# Side-chain edits in a minibinder for cyclic pyranopterin monophosphate synthase

The target was cyclic pyranopterin monophosphate synthase from a Clostridia bacterium, possibly a single domain of it: MSSLTHFDETGRARMVNVGGKHDTQRVAVAEGEILMKPETIQLIKSGEIAKGDVLAVAQVAGIMAAKETNRLIPMCHPLLLEGVKMSFEIEEVNNRVIARAEISLTGKTGVEMEAMTGVSIALLTIYDMCKAVDKEMTITGIKLTKKTGGKSGTFIRGGDK

The starting binder had 63 residues: SNEEIERRLRRVFRRAREWSGEDDEELFEPLYRIERRWRRRRGDIAAGERTVAALDAIYDILS

A model of the two together, with the target as the first chain:
Amino acid sequence: MSSLTHFDETGRARMVNVGGKHDTQRVAVAEGEILMKPETIQLIKSGEIAKGDVLAVAQVAGIMAAKETNRLIPMCHPLLLEGVKMSFEIEEVNNRVIARAEISLTGKTGVEMEAMTGVSIALLTIYDMCKAVDKEMTITGIKLTKKTGGKSGTFIRGGDK
Amino acid sequence: SNEEIERRLRRVFRRAREWSGEDDEELFEPLYRIERRWRRRRGDIAAGERTVAALDAIYDILS
């Protein structure tokens, strides 16, 4: 049994360490939120932000960031992600937009940093697109909510209650 | 113009295919959403300007 470094078809180095690990389906889910004024929420819902469809642009940005996490987070190596899902919930009662990233691959490495990075950049994109009309938005609560497929099993935030 | 927005739609979809391949439905879904919203509001100049802004931002991200 040996550890090899290979380049994939895109030229990225990948670690082919097949020691005691088998490829498994690995999923990570992260969430975060951006708090904003009620007026800003209404503009997002109506599609009246001058820079366009805020959530569509943020979705693309978040997907891109998740796939490029190795370029941003120094201890992350390149991964070929299989699923990168970004979704948003506008929660008018609490004046916030909730971003969720669900990342999956089949492999030996977890994808929690990719999920966290996707959420982070999606929320920053929302901030950037809305900052002309809301100067006091707060990004908070970025966290891992679920992780599956690792040696230690499934993690679900708050699942031991 | 409608022609200008159609051209931007074509180039953004092309760039998305080049960036991630043809079967990345999660990347294409927001592009389809922008297209549907614009088509429902054809003739609305402000909606057109917002559509241009979003498409240009996405094109730049994917470049």

The site on the target comprised a loop from Gly47 to Asp53, a helix bearing the nonpolar Ala56, Val57, Val60, Ala61, Ile63 and Met64 alongside Gln59, Lys67 and Glu68, and the strand residues Val84 and Lys85. The binder faced it mainly with its second and third helices. All structures, gains, losses and ties described here were computed, not measured.

## 1. R50A+D56E

Binder Arg50, in helix 3, hydrogen-bonded to the target's Gly47 backbone and lay against its Glu48 and Ala50; binder Asp56 had no stable contact. The design scored level with the start, which remained the current lead. The new alanine only grazed the target, and Glu56 stayed free. The binder shifted, trading several contacts for others, which may have offset the missing arginine.

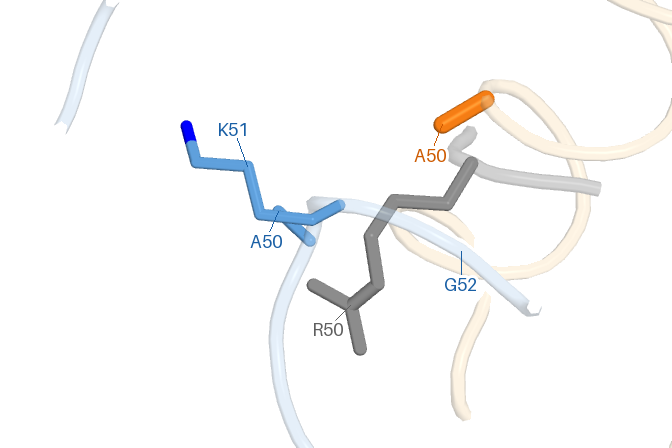
R50A near target Ala50, Lys51 and Gly52, with the old binder overlaid on the new pose (old side chain gray, new orange, target residues blue). In every panel, a dashed line is a polar contact in that particular model; the text follows the consensus of the predictions, so the two can differ.

## 2. R50W+A54Y

Binder Arg50 was edited along with Ala54, which brushed target Lys51, Gly52, Asp53 and Val57. The predicted loss was large. No reliable pose emerged; two aromatic rings may have crowded the target loop, though neither edit was tested alone.

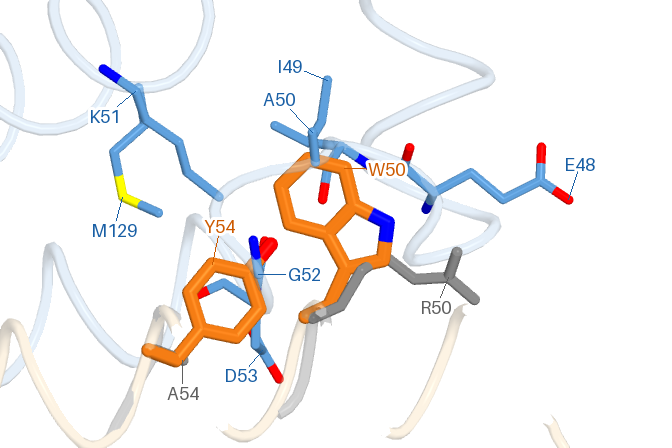
R50W+A54Y overlaid on the earlier pose, near target Glu48 to Asp53 and Met129.

## 3. R50H

Histidine replaced the binder arginine that reached target Gly47, Glu48 and Ala50. The modelled interface was essentially unchanged. His50 kept the backbone hydrogen bond and the Ala50 contact, so touching Glu48 appeared dispensable.

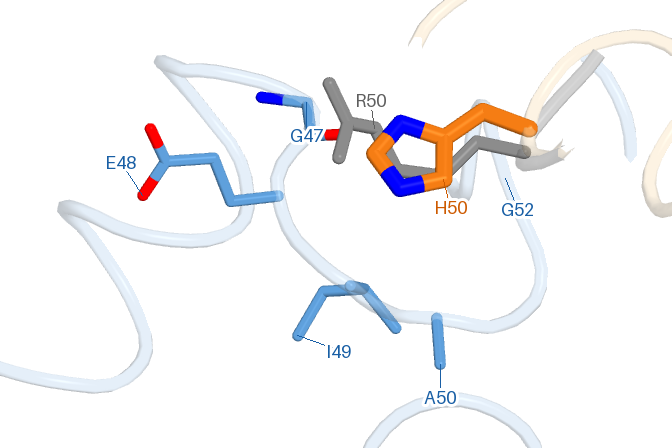
R50H beside target Gly47, Glu48 and Ala50.

## 4. R50K

Lysine preserved the charge of binder Arg50, the hydrogen-bond donor to target Gly47. The design tied with the current lead. Lys50 rested on target Glu48, Ala50 and Gly52 without that bond, suggesting that it too mattered little.

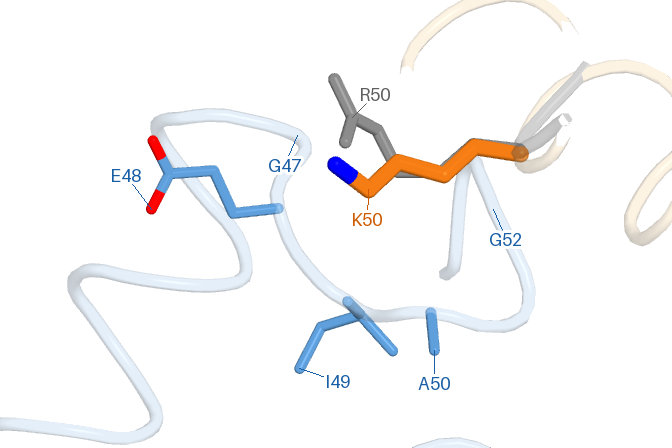
R50K beside target Glu48, Ala50 and Gly52.

## 5. I45P+I61L

In binder helix 3, Ile45 made no lasting contact, while Ile61 sat against target Ala61 and Met64. The modelled interface improved, and this design became the current lead. Leu61 additionally reached target Val60, perhaps fitting the nonpolar patch better. Pro45 remained off the interface but might have stabilized the helix's start, so the credit could not be divided.

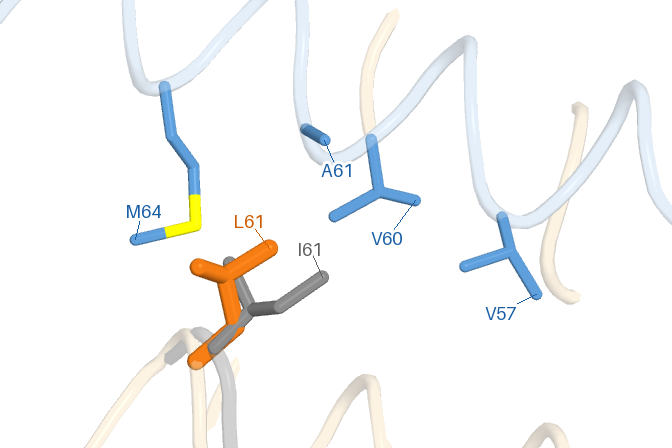
I61L against target Val60, Ala61 and Met64.

## 6. E26K+A54D

Binder Glu26, in helix 2, lay on target Val84 and Lys85, and Ala54 skimmed the target loop. The design scored far below the current lead. Lys26 approached target Lys85, while Asp54 pressed on target Asp53 and Val57, and three other binder contacts disappeared. Either pairing of like charges could have been responsible.

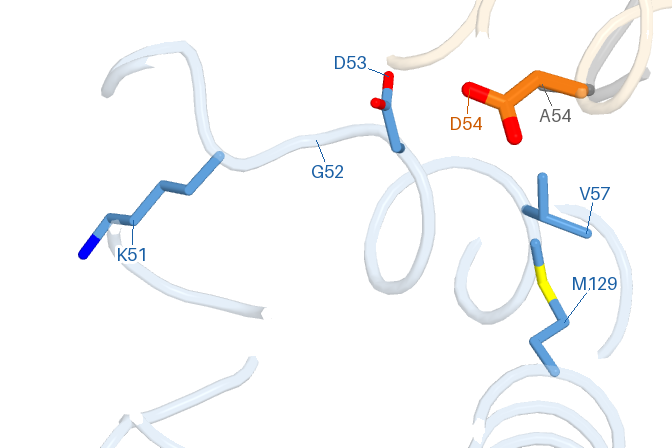
A54D near target Asp53 and Val57.

## 7. E26Q+A54W

The same binder residues, Glu26 on the target strand and Ala54 by its loop, received uncharged replacements. The modelled interface deteriorated sharply. Gln26 retained both strand contacts, whereas Trp54 lay on target Asp53 and binder Arg50 left target Glu48. Excess bulk at position 54 was a plausible cause, although the lost charge at 26 may also have counted.

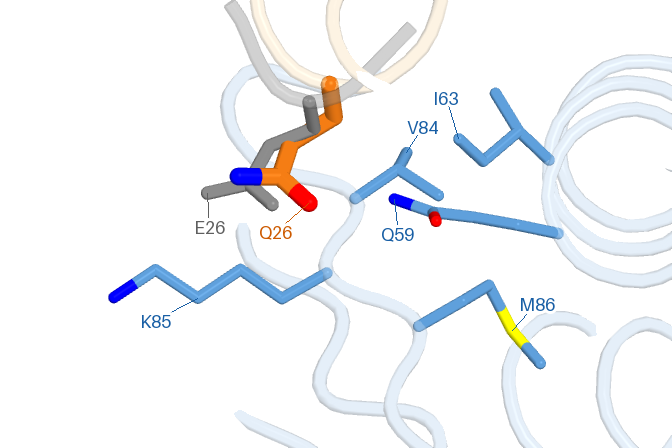
E26Q beside target Val84 and Lys85.

## 8. A54S

This edit added only a hydroxyl to binder Ala54, which lightly touched target Lys51 to Asp53 and Val57. A predicted gain followed, making this the current lead. Ser54 hydrogen-bonded to the target's Asp53 backbone, apparently supplying a polar partner without much bulk or any charge.

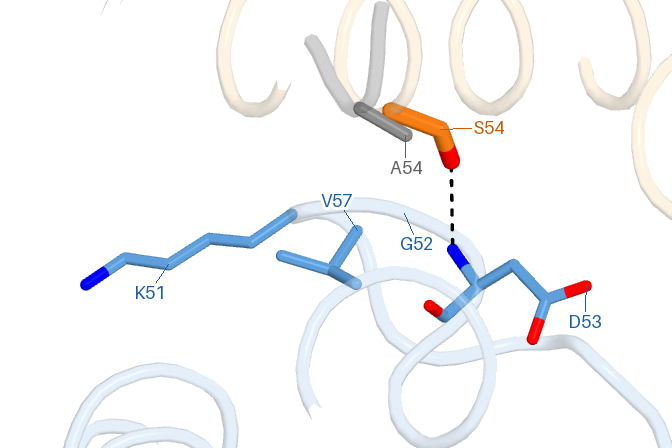
A54S beside target Asp53.

## 9. R50F+L61K

Binder Arg50 now spanned target Gly47 to Ala50, and Leu61 covered target Val60, Ala61 and Met64. The design fell well below the current lead. Phe50 kept the loop packing without the hydrogen bond, but Lys61 merely grazed Met64. Placing a charge on the nonpolar patch seemed the likelier fault, since position 50 had tolerated other replacements.

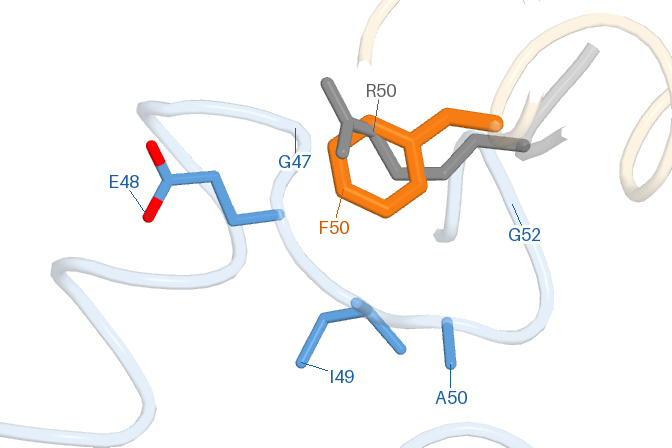
R50F against target Gly47 to Ala50.

## 10. Y32R+Y59L

Neither binder tyrosine, Tyr32 in helix 2 or Tyr59 in helix 3, had a steady target contact. The design scored above the current lead and replaced it. The new residues also stayed off the interface, but binder Trp19 gained target Glu68, and binder Leu27 gained target Ile63. The effect was presumably indirect, and the contacts did not reveal which edit produced it.

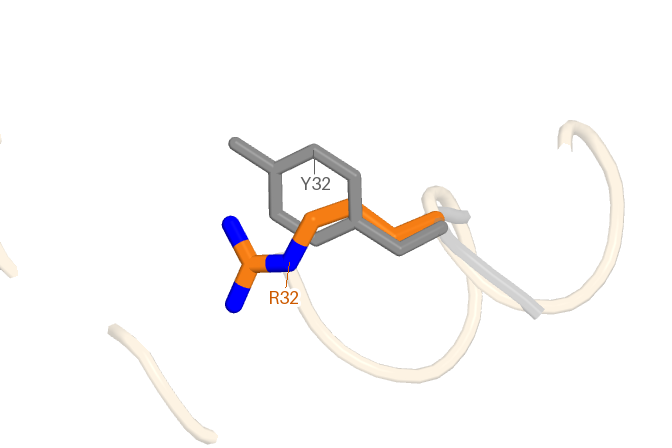
Y32R, with no target residue close enough to be drawn.

## 11. A53W

Binder Ala53, in helix 3, rested against target Lys51. Tryptophan there brought a predicted loss. It touched the same lysine and found no further partner, so its bulk apparently added nothing useful; the contacts did not otherwise explain the decline.

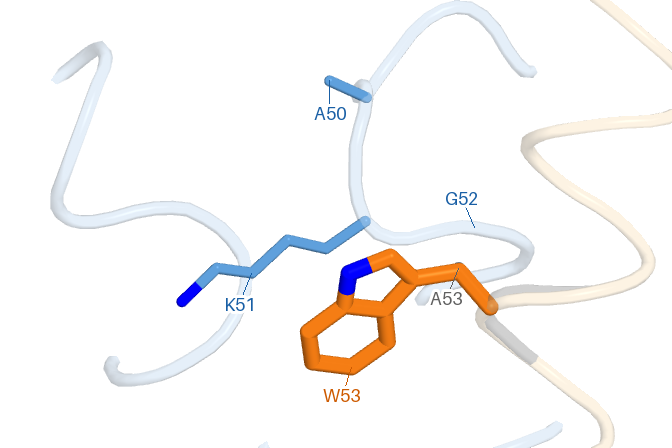
A53W beside target Lys51.

## 12. S54E

Glutamate replaced binder Ser54, the partner of the target's Asp53 backbone. The modelled interface deteriorated markedly. Glu54 still made a backbone hydrogen bond and touched target Gly52, but its carboxylate lay near that of Asp53, and binder Glu26 and Ile34 each lost a contact. Repulsion and size probably both counted, consistent with the earlier aspartate and aromatic designs.

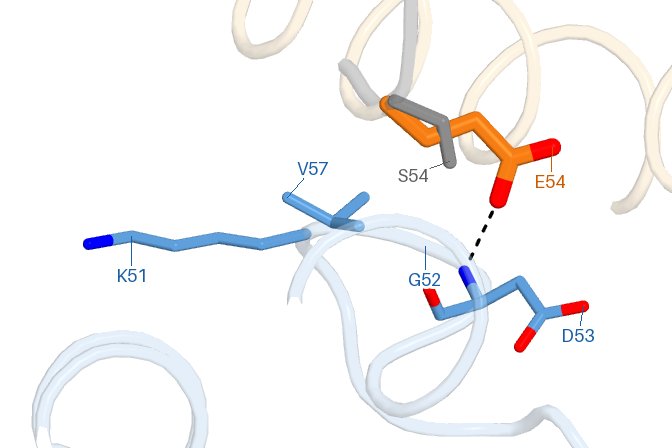
S54E near target Gly52 and Asp53.

## 13. E26N+L27Q

Binder Glu26 contacted target Val84 and Lys85, while Leu27 covered target Val60 and Ile63. The result was a large predicted loss. Asn26 formed hydrogen bonds with target Gln59 and Met86, but Gln27 kept only Ile63, and binder Arg33 exchanged its bond to Gln59 for a salt bridge with target Asp53. The new polar contacts may not have repaid the lost cover over Val60.

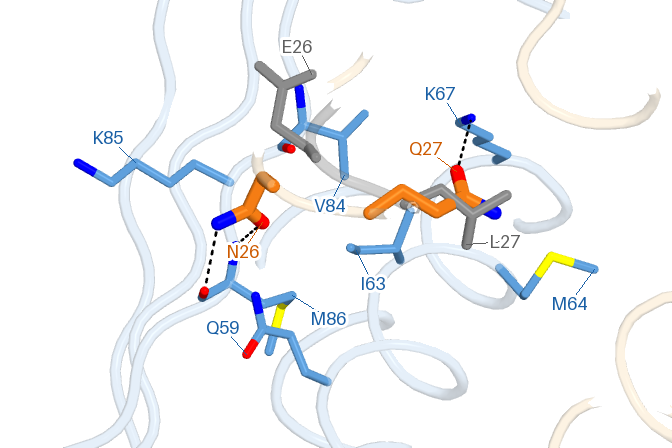
E26N+L27Q near target Gln59, Ile63, Lys85 and Met86.

## 14. W19Y+R50E

Binder Trp19, in helix 1, lay across target Met64, Lys67 and Glu68, and Arg50 held the target loop around Gly47. There was no appreciable predicted change, and the current lead stood. Tyr19 kept all three contacts and hydrogen-bonded to Glu68. Glu50 sat near the like-charged target Asp53, which lost its salt bridge to binder Arg37. Opposing effects may have cancelled.

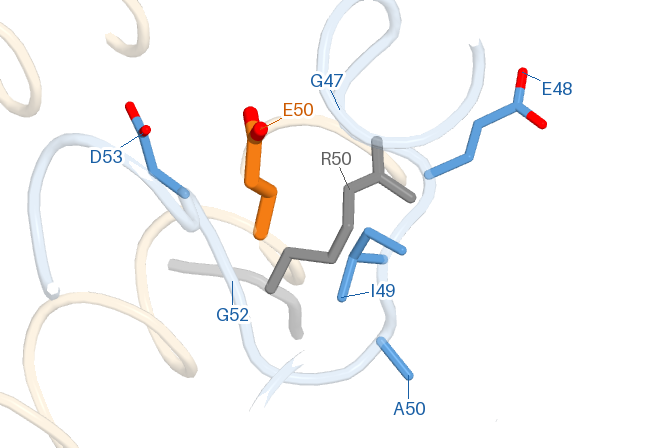
R50E near target Gly52 and Asp53.

## 15. D24R+I58K

Asp24, in a binder loop, formed a salt bridge with target Lys67, and binder Ile58 lay on target Val57 and Val60. The design scored far below the current lead. No dependable pose was found. Reversing the salt bridge's charge or burying a lysine against valines could each have caused this.

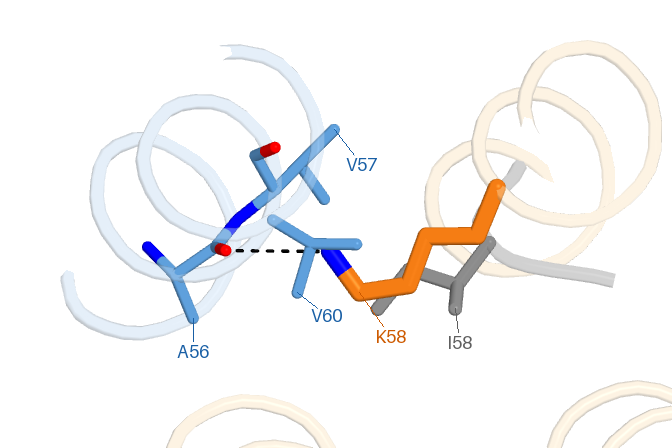
I58K near target Ala56, Val57 and Val60.

## 16. P30T

Binder Pro30, in helix 2, nestled against target Ala56, Gln59 and Val60. With threonine, the modelled interface deteriorated greatly. Thr30 hydrogen-bonded to Gln59 but left Val60, and binder Glu26, Leu27 and Glu29 lost their contacts with target Val84, Ile63 and Gln59, respectively. Proline may have shaped this stretch of helix to fit the target.

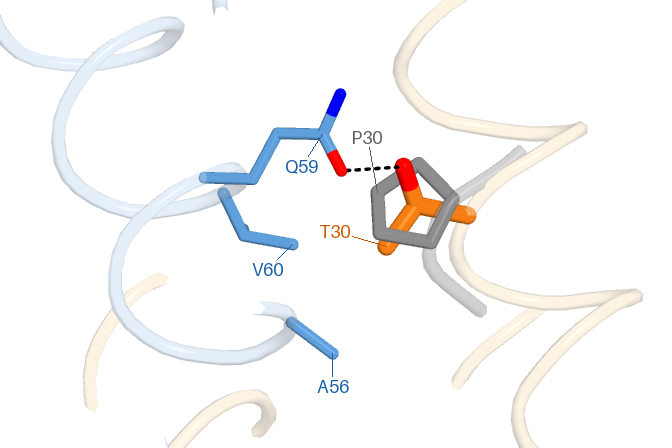
P30T beside target Ala56, Gln59 and Val60.

## 17. P30M

Methionine offered a longer nonpolar replacement for binder Pro30 over target Ala56, Gln59 and Val60. The predicted loss was again large. Met30 preserved all three contacts, yet the same neighboring contacts vanished as with threonine. This pointed to proline's compact ring and backbone geometry rather than hydrophobicity alone.

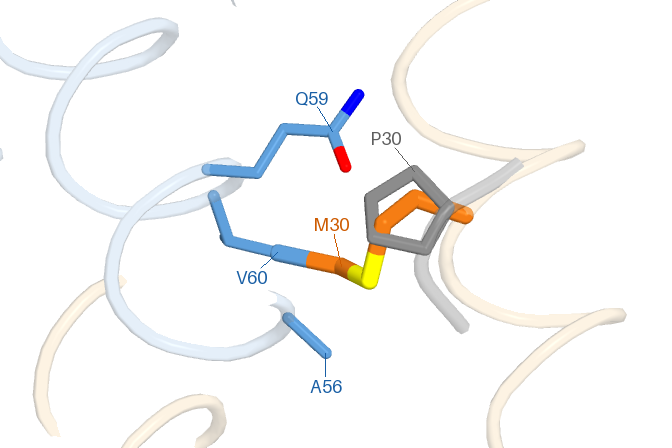
P30M against target Ala56, Gln59 and Val60.

## The final design and the target's preferences

Design 10 was the best overall, carrying I45P+I61L, A54S and Y32R+Y59L. It scored far above the start and had a confidently predicted interface.

Its sequence was: SNEEIERRLRRVFRRAREWSGEDDEELFEPLRRIERRWRRRRGDPAAGERTVASLDAILDLLS

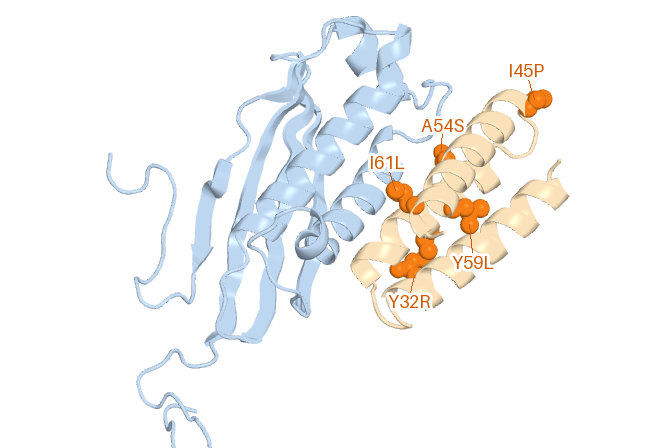
The final complex, with the target pale blue, the binder pale orange and side chains differing from the start as orange spheres.

The predictions favored a nonpolar core, with binder Leu27, Ile58, Leu61 and Leu62 covering target Val57, Val60, Ala61, Ile63 and Met64, and proline at binder position 30. Around it, binder Asp24 and Arg37 paired with target Lys67 and Asp53, binder Glu29 and Arg33 bonded to target Gln59, and binder Glu26 lay by target Lys85, although none was edited alone. Beside the target loop, the models preferred a small, neutral hydrogen-bonding residue at binder position 54, and alanine over tryptophan at 53. Binder position 50 was comparatively permissive, and either tryptophan or tyrosine appeared to serve at 19.

The predictions argued against replacing Pro30 or putting bulky or acidic residues at 54. On the weaker evidence of paired edits, they also disfavored polar or charged residues at binder positions 27, 58 and 61, and positive charges at 24 and 26, facing the target's lysines.